Target, a GIY-YIG nuclease family protein from bacteria, numbered along the chain: MRRDRRSLIREFKETPRPAGVYRVHNTKNDRSLVGSSANLPGILNRHRFALENGSHLDKQLQADWNRHGAKAFEFEVLDELDLHDDPGFDPTDDLGVLRRMWTEKLVASGARLYKESFRGL
Starting nanobody, also numbered sequentially: QVQLQESGGGLVQAGGSLRLSCAASGSIGRVLSTDWDRQAPGKQRELVATIFGNGRTLYADSVKGRFTISRDNAKNTVYLQMNSLKPEDTAVYYCNAEVYYRGVGTENYWGQGTQVTVSS

Structure prediction before any mutation:
């Protein structure tokens, strides 16, 4: 890869954002928020921003963040959806399938999830 | 479309080991996950372990540290290595694959099951 800053910027702008399933994991109580997004970096940044500002939609997750602090939480990608380069492609159904499957397997394995993990399932 | 065949069950003494195999054949779409489930008499079927398409694994708390799920893509086979077996592990073990077909959605396929009996 070239080290030219302009080439790197152009490559970044032309590369589709990773889509898939993510987790915000509370390492103090082993509880997770699970969701999906067509823009994984964007949604993870949004969760962090909301938690830092006390405005997260999941009240229990927000309370746990306030109690334990940011160091207690891990933000990670669980799975990536292989995006289709078809101009008309809408990944919503595929993301829904992947999110449902991950959520179900995590619960079946004994994982505890925050309430917003189940929204729209 | 997809057939799953379990093998490797049997009778074993407590503390022993078994390796279950789940061989897949047929028209295989994109495999999202493969599970091992088990069902003891009078109990509901429960998840034992999962291996996802990306290779990540999950285990039920009751088997963590004792069981290992793995996959051999060349053979289309998923394994469950069961060590330090306990009488409580006695059950019929089933493999299940969740397979995605673009434009259709997901389909779940189940094997016939293989009996594991752990004597004290």
């Amino acid at each position: 890869m070239r080290r030219d800053r302009r080439s790197l910027i152009r490559e970044f702008k032309e590369t589709p954002r990773p889509a898939g399933v993510y987790r915000v994991h509370n390492t103090k109580n082993d509880r997770s928020l699970v969701g999906s997004s067509a823009n994984l970096p964007g949604i993870l940044n949004r969760h962090r921003f909301a938690l830092e500002n006390g405005s997260h939609l999941d009240k229990q997750l927000q309370a746990d963040w306030n109690r334990h602090g940011a160091k207690a939480f891990e933000f990670e990608v669980l799975d990536e959806l292989d995006l289709h380069d078809d101009p008309g492609f809408d990944p919503t159904d595929d993301l829904g399938v992947l999110r449902r499957m991950w959520t179900e397997k995590l619960v079946a394995s004994g994982a505890r999830l925050y309430k917003e993990s189940f929204r729209g399932l | 479309q997809v057939q799953l065949q379990e093998s490797g069950g049997g009778l074993v003494q407590a503390g022993g080991s078994l390796r279950l195999s789940c061989a897949a054949s047929g028209s295989i779409g994109r495999v999202l996950s493969t599970d091992w489930d088990r069902q003891a008499p009078g109990k509901q079927r429960e998840l034992v372990a999962t291996i996802f398409g990306n290779g990540r694994t999950l285990y039920a708390d009751s088997v963590k540290g004792r069981f290992t799920i793995s996959r051999d893509n060349a053979k289309n086979t998923v394994y469950l290595q069961m060590n330090s077996l306990k009488p409580e592990d006695t059950a019929v073990y089933y493999c299940n694959a969740e397979v995605y077909y673009r434009g259709v959605g997901t389909e779940n396929y189940w094997g016939q099951g293989t009996q594991v009996t752990v004597s004290s």

Every structure and every effect on binding described here is computed, not measured.

## Mutant 1: T57I/T106S

This mutant joins a change in CDR2, T57I, to one in CDR3, T106S. Computed binding goes up, and both changes enter the working design. The contacts don't explain why. Neither Thr57 nor Ile57 steadily touches the target. At 106, Thr only grazes the target's Val97 and Arg100, and the smaller Ser keeps just the light touch on Val97.

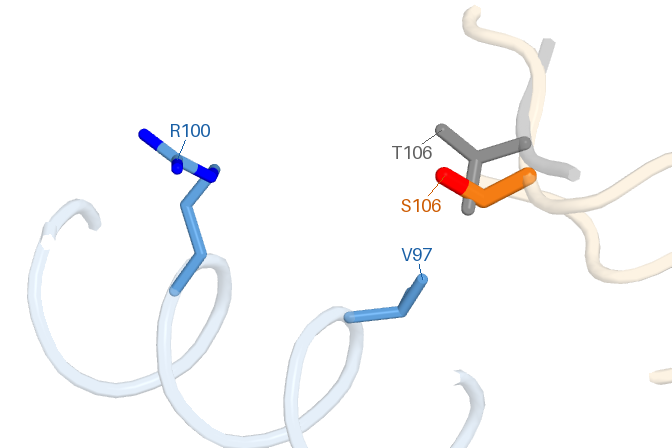
Close-up of T106S, with the old side chain gray, the new one orange, and the target's Val97 and Arg100 blue. Here and below, any dashes link polar atoms that lie close in one sampled model; the text counts only contacts that most of the models share.

## Mutant 2: E98Q/N108D

Both changes lie in CDR3: E98Q removes a negative charge and N108D adds one. The pair is predicted to be strongly deleterious, and the working design stays as it was. Before the change, the binder's Glu98 lies against the target's Met101, while Asn108 has no steady contact. Afterwards the model no longer places the binder reliably on this site. The old contacts are too sparse to explain so large a drop, or to say which change matters more.

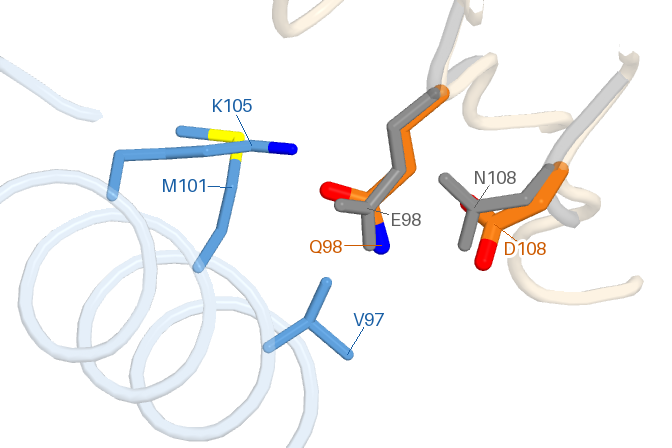
Close-up of E98Q/N108D laid onto the earlier design's pose, with the target's Val97, Met101 and Lys105.

## Mutant 3: F52S/Y59F

Here two CDR2 residues change, F52S and Y59F. Computed binding goes down sharply, so neither is kept. In the working design, Phe52 sits against the target's Met101, Trp102 and Lys105, whereas Tyr59 merely brushes Ser109. With both changes, the predicted placement falls apart. Ser is small and polar, so it probably cannot replace the broad nonpolar surface that Phe offers Met101 and Trp102, though Y59F came along with it.

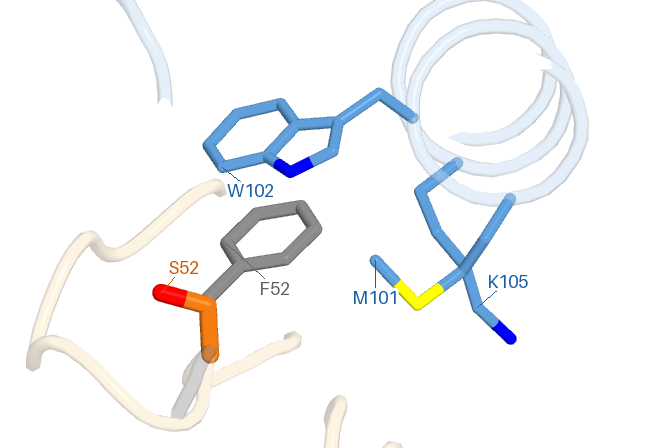
Close-up of F52S laid onto the earlier design's pose, with the target's Met101, Trp102 and Lys105.

## Mutant 4: F52Y/N54D

F52Y adds a hydroxyl to the CDR2 aromatic, and N54D, two residues along, turns an amide into an acid. Together they are predicted to weaken binding greatly, and the working design is unchanged. Asn54 hydrogen-bonds to the backbone of the target's Leu78 and to Asp79; Phe52 covers Met101, Trp102 and Lys105. No dependable pose remains for the mutant. A likely contributor is repulsion between the new Asp54 and the target's Asp79, but the share due to Tyr52 can't be separated.

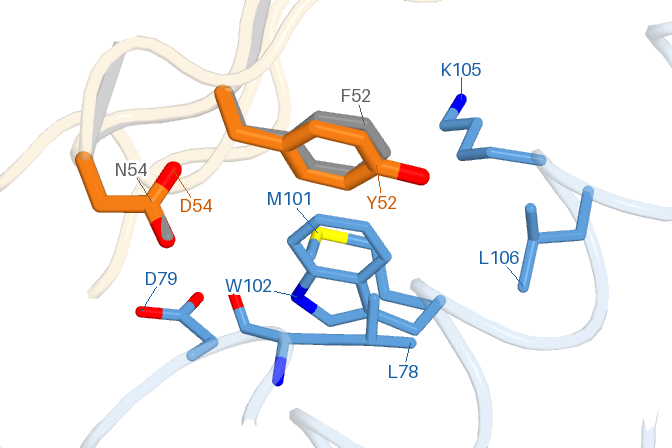
Close-up of F52Y/N54D laid onto the earlier design's pose, with the target's Leu78, Asp79, Met101, Trp102, Lys105 and Leu106.

## Mutant 5: L58W/N96S

L58W enlarges a nonpolar side chain in CDR2, and N96S shortens a polar one in CDR3. The result is a large fall in computed binding; both changes are dropped. Leu58 nestles against the target's Lys105, Leu106 and Ser109, while Asn96 has only a glancing contact with Lys105. The mutant has no trustworthy pose. Trp may simply be too bulky for the space Leu fills, although N96S is not ruled out as a cause.

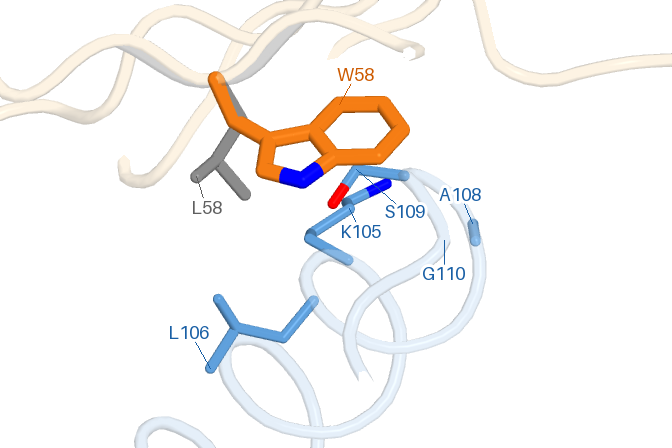
Close-up of L58W laid onto the earlier design's pose, with the target's Lys105, Leu106, Ala108, Ser109 and Gly110.

## Mutant 6: E98V/Y100L

Two CDR3 side chains become aliphatic, through E98V and Y100L. The pair is predicted to strengthen binding, and the working design now carries Val98 and Leu100. Val98 keeps the contact with the target's Met101 that Glu98 had. Leu100 gives up Tyr100's hydrogen bond to Asp94 but still rests on Asp94 and adds Val97. Elsewhere, the binder's Arg30 gains a salt bridge with Asp79, Leu32 reaches Leu98, and Arg102 reaches Phe89. Nonpolar side chains probably suit Met101 and Val97 better, but the two changes aren't tested apart.

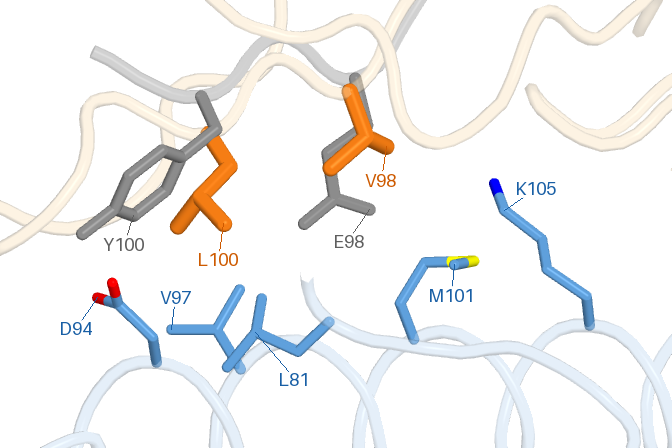
Close-up of E98V/Y100L, with the target's Leu81, Asp94, Val97, Met101 and Lys105.

## Mutant 7: S33A/R56I/V104S

One change falls in each CDR: S33A in CDR1, R56I in CDR2 and V104S in CDR3. Computed binding goes up again, and all three are carried forward. Ala33 settles against the target's Met101 and Lys105, which Ser33 only skims. Arg56 has a salt bridge with Glu76, hydrogen bonds to the backbone of Val77 and Leu78, and contact with Leu78 and Trp102, yet it also lies close to the like-charged Arg23. Ile56 retains only Trp102. Residue 104 grazes Asp94 either way, and the binder's Thr50 now meets Lys105. Relief from the Arg23 repulsion may help offset the lost polar contacts; which change contributes most is unknown.

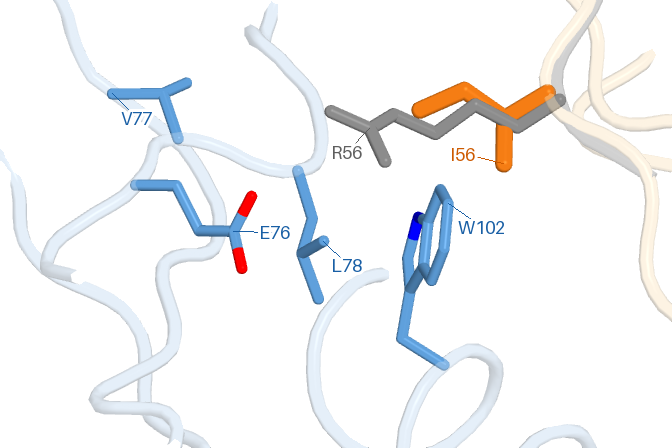
Close-up of R56I, with the target's Glu76, Val77, Leu78 and Trp102.

## Mutant 8: T50R/D35T

T50R places a positive charge in CDR2, and D35T removes a negative one from CDR1. This is predicted to be strongly deleterious, so the working design stands. Asp35 forms a salt bridge with the target's Lys105, and Thr50 packs beside the same lysine. In the mutant the binder's position is no longer well defined. Charge offers a reasonable explanation: Lys105 loses its acidic partner and faces a new arginine instead.

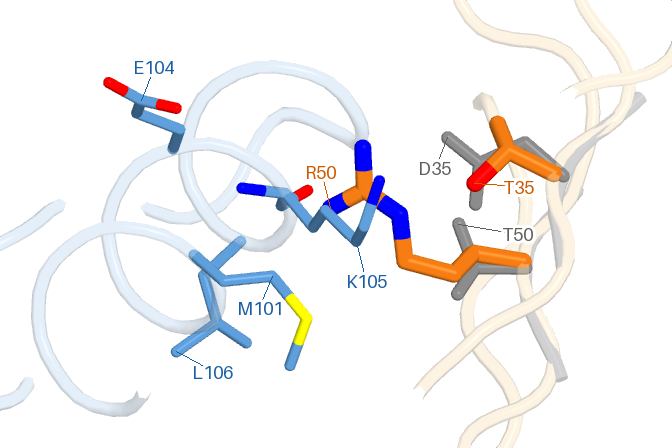
Close-up of T50R/D35T laid onto the earlier design's pose, with the target's Met101, Glu104, Lys105 and Leu106.

## Mutant 9: D35Y/S106D

D35Y swaps the CDR1 acid for an aromatic, while S106D puts an acid into CDR3. Computed binding drops heavily, and neither change is kept. Asp35 again starts out paired with the target's Lys105; Ser106 hardly meets Val97. The model finds no reliable placement for the mutant. Tyr cannot supply the negative charge that Lys105 loses, which probably hurts, although S106D may add to the damage.

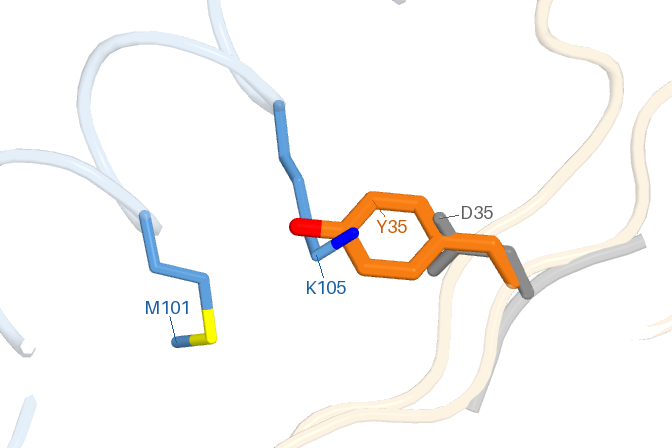
Close-up of D35Y laid onto the earlier design's pose, with the target's Met101 and Lys105.

## Mutant 10: F52L/Y59H

In CDR2, F52L exchanges an aromatic for an aliphatic, and Y59H accompanies it. The pair is predicted to weaken binding by a wide margin, and the working design does not change. This time the pose survives. Leu52 still touches the target's Met101 and Trp102 but loses Lys105, and His59 brushes Ser109 just as Tyr59 does. Other binder contacts go too: Ala33 with Lys105, Leu47 with Ser109, and Val98 with Met101. Leu is nonpolar but smaller than Phe and not aromatic, so it probably fills this spot less well.

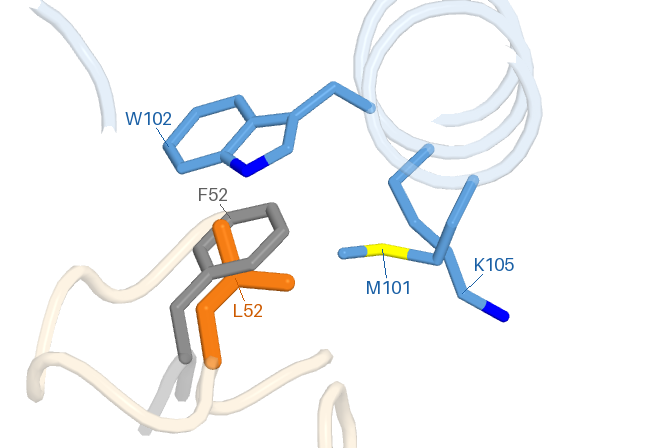
Close-up of F52L, with the target's Met101, Trp102 and Lys105.

## Mutant 11: R30K/I56F

R30K keeps the positive charge in CDR1, and I56F brings an aromatic into CDR2. Together they are predicted to be neutral, so the working design is left alone. Arg30 has a salt bridge with the target's Asp79 and a hydrogen bond to the backbone of Glu80; Lys30 loses both and only skims Asp82. Phe56 keeps Trp102 and adds Leu78. The larger nonpolar contact may compensate for the lost polar ones.

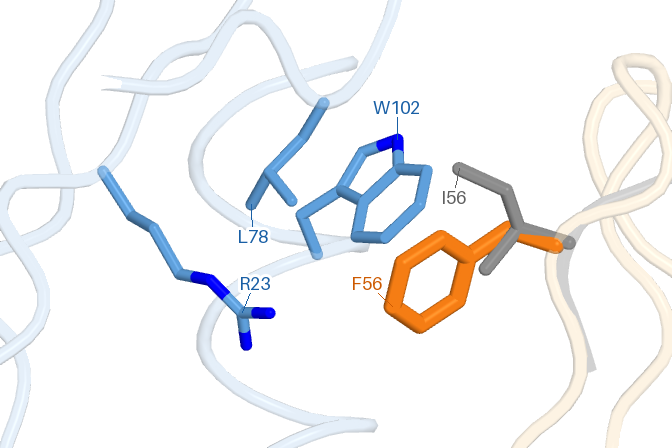
Close-up of I56F, with the target's Arg23, Leu78 and Trp102.

## Mutant 12: F52E/G103N

F52E puts an acid in CDR2, and G103N gives a CDR3 glycine a side chain. Computed binding goes down severely; both changes are discarded. Phe52 covers the target's Met101, Trp102 and Lys105, and the backbone of Gly103 hydrogen-bonds to Asp94. The mutant's pose can't be relied on. A charged Glu is a poor match for nonpolar Met101 and Trp102, even with Lys105 nearby, but G103N could also contribute.

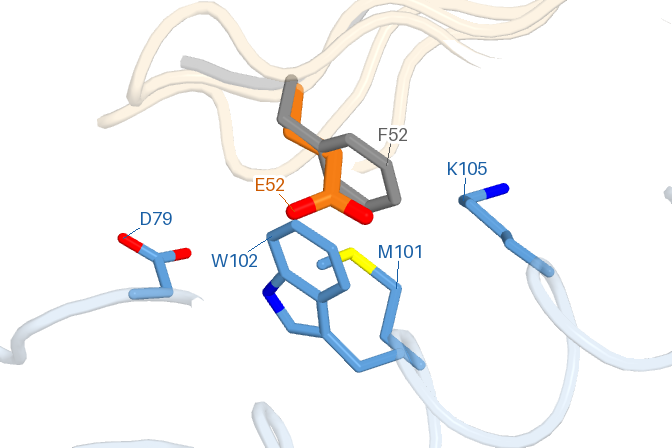
Close-up of F52E laid onto the earlier design's pose, with the target's Asp79, Met101, Trp102 and Lys105.

## Mutant 13: I56Y/L100Y

Two aliphatic side chains become tyrosines, I56Y in CDR2 and L100Y in CDR3. The mutant is predicted to bind less well, and the working design is retained. Tyr56 adds the target's Leu78 to Trp102. Tyr100 hydrogen-bonds to Asp94 but gives up Val97. Arg30 loses its links to Asp79 and Glu80, and Gly103 its backbone hydrogen bond to Asp94. The gains may not repay these losses, whichever change causes them.

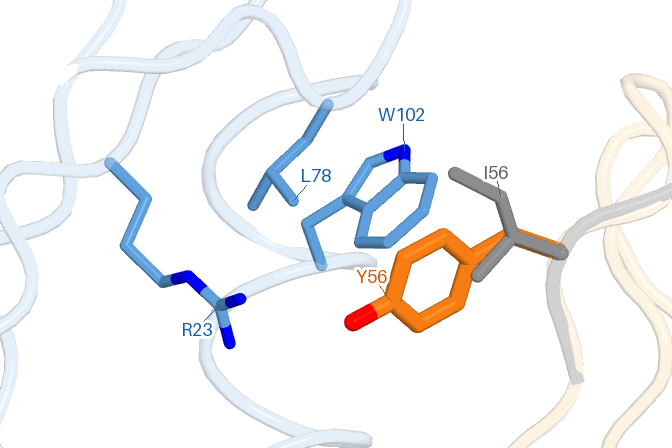
Close-up of I56Y, with the target's Arg23, Leu78 and Trp102.

## Mutant 14: F52W/V98A/L100S

F52W enlarges the CDR2 aromatic, while V98A and L100S trim two CDR3 side chains. Computed binding falls steeply, and none of the three is adopted. They replace Phe52 against the target's Met101, Trp102 and Lys105, Val98 against Met101, and Leu100 against Asp94 and Val97. No credible pose is left. Smaller CDR3 side chains offer less nonpolar surface, and Trp52 may be oversized; the effects can't be told apart.

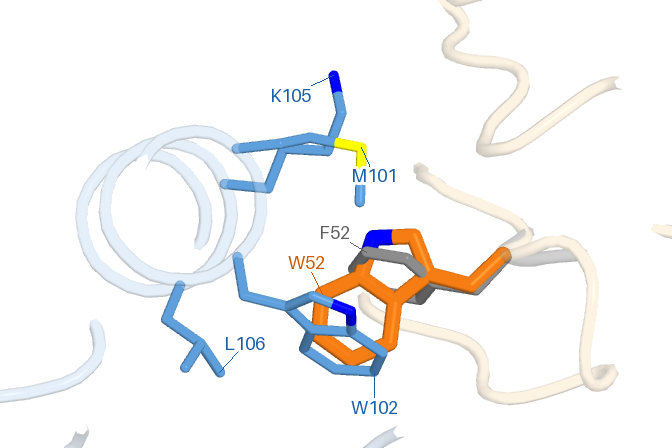
Close-up of F52W laid onto the earlier design's pose, with the target's Met101, Trp102, Lys105 and Leu106.

## Mutant 15: L100V/S106R

Both changes are in CDR3: L100V shortens an aliphatic, and S106R introduces a long, charged side chain. The pair is predicted to be deleterious, and the working design is kept. Val100 has no steady hold on the target, whereas Leu100 rests on Asp94 and Val97. Arg106 gains Val97 and a salt bridge with Glu104. Meanwhile Arg30 loses Asp79 and Glu80, and Arg102 loses His84. The new salt bridge apparently doesn't make up for the contacts lost.

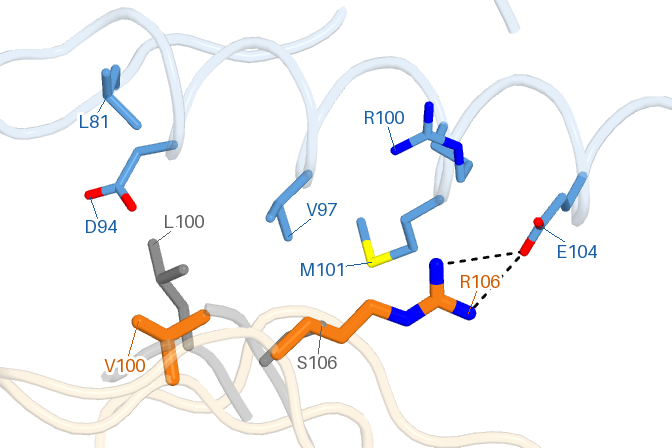
Close-up of L100V/S106R, with the target's Leu81, Asp94, Val97, Arg100, Met101 and Glu104.

## The final design

The best design is the one reached with S33A/R56I/V104S, which also carries T57I/T106S and E98V/Y100L. Its computed binding is far above that of the starting nanobody.

Final nanobody: QVQLQESGGGLVQAGGSLRLSCAASGSIGRVLATDWDRQAPGKQRELVATIFGNGIILYADSVKGRFTISRDNAKNTVYLQMNSLKPEDTAVYYCNAVVLYRGSGSENYWGQGTQVTVSS

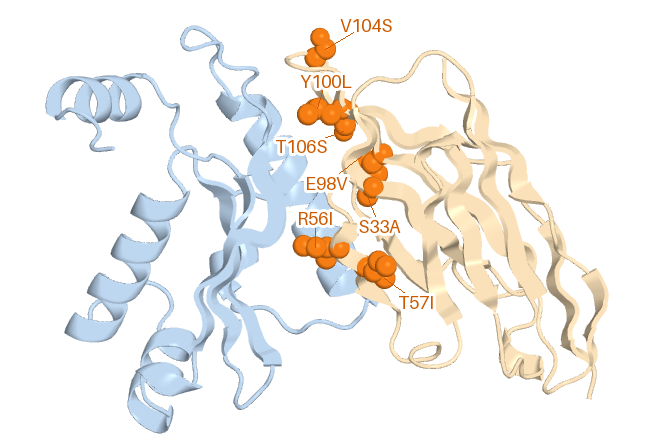
The whole final complex, with the target pale blue, the binder pale orange, and the side chains that differ from the start as orange spheres.

## What this target favors in a binder

The predictions favor a nonpolar core around the target's Met101 and Trp102, with an acid facing Lys105. Phe52 is central to it: Ser, Tyr, Leu, Glu and Trp all come with large predicted losses, though always alongside other changes. Asp35 suits Lys105, and neither Thr nor Tyr replaces it successfully in the mutants tried. Beside it, position 50 favors a small, uncharged side chain such as Thr, and 33 accepts Ala.

Leu58 fits near Leu106 and Ser109, where Trp looks too large. Position 56 favors a nonpolar side chain against Trp102; Ile serves well, and Phe is tolerated together with R30K. In CDR3, Val98 and Leu100 suit Met101 and Val97, and the shorter Val100 loses its hold.

Around this core, Arg30 pairs with Asp79, Asn54 hydrogen-bonds to the backbone of Leu78, and Arg102 pairs with Asp86. Best avoided are a positive charge next to Lys105, an acid next to Asp79, and polar or charged replacements for Phe52. Because every mutant combines changes, these remain predicted preferences, not proven effects of single residues.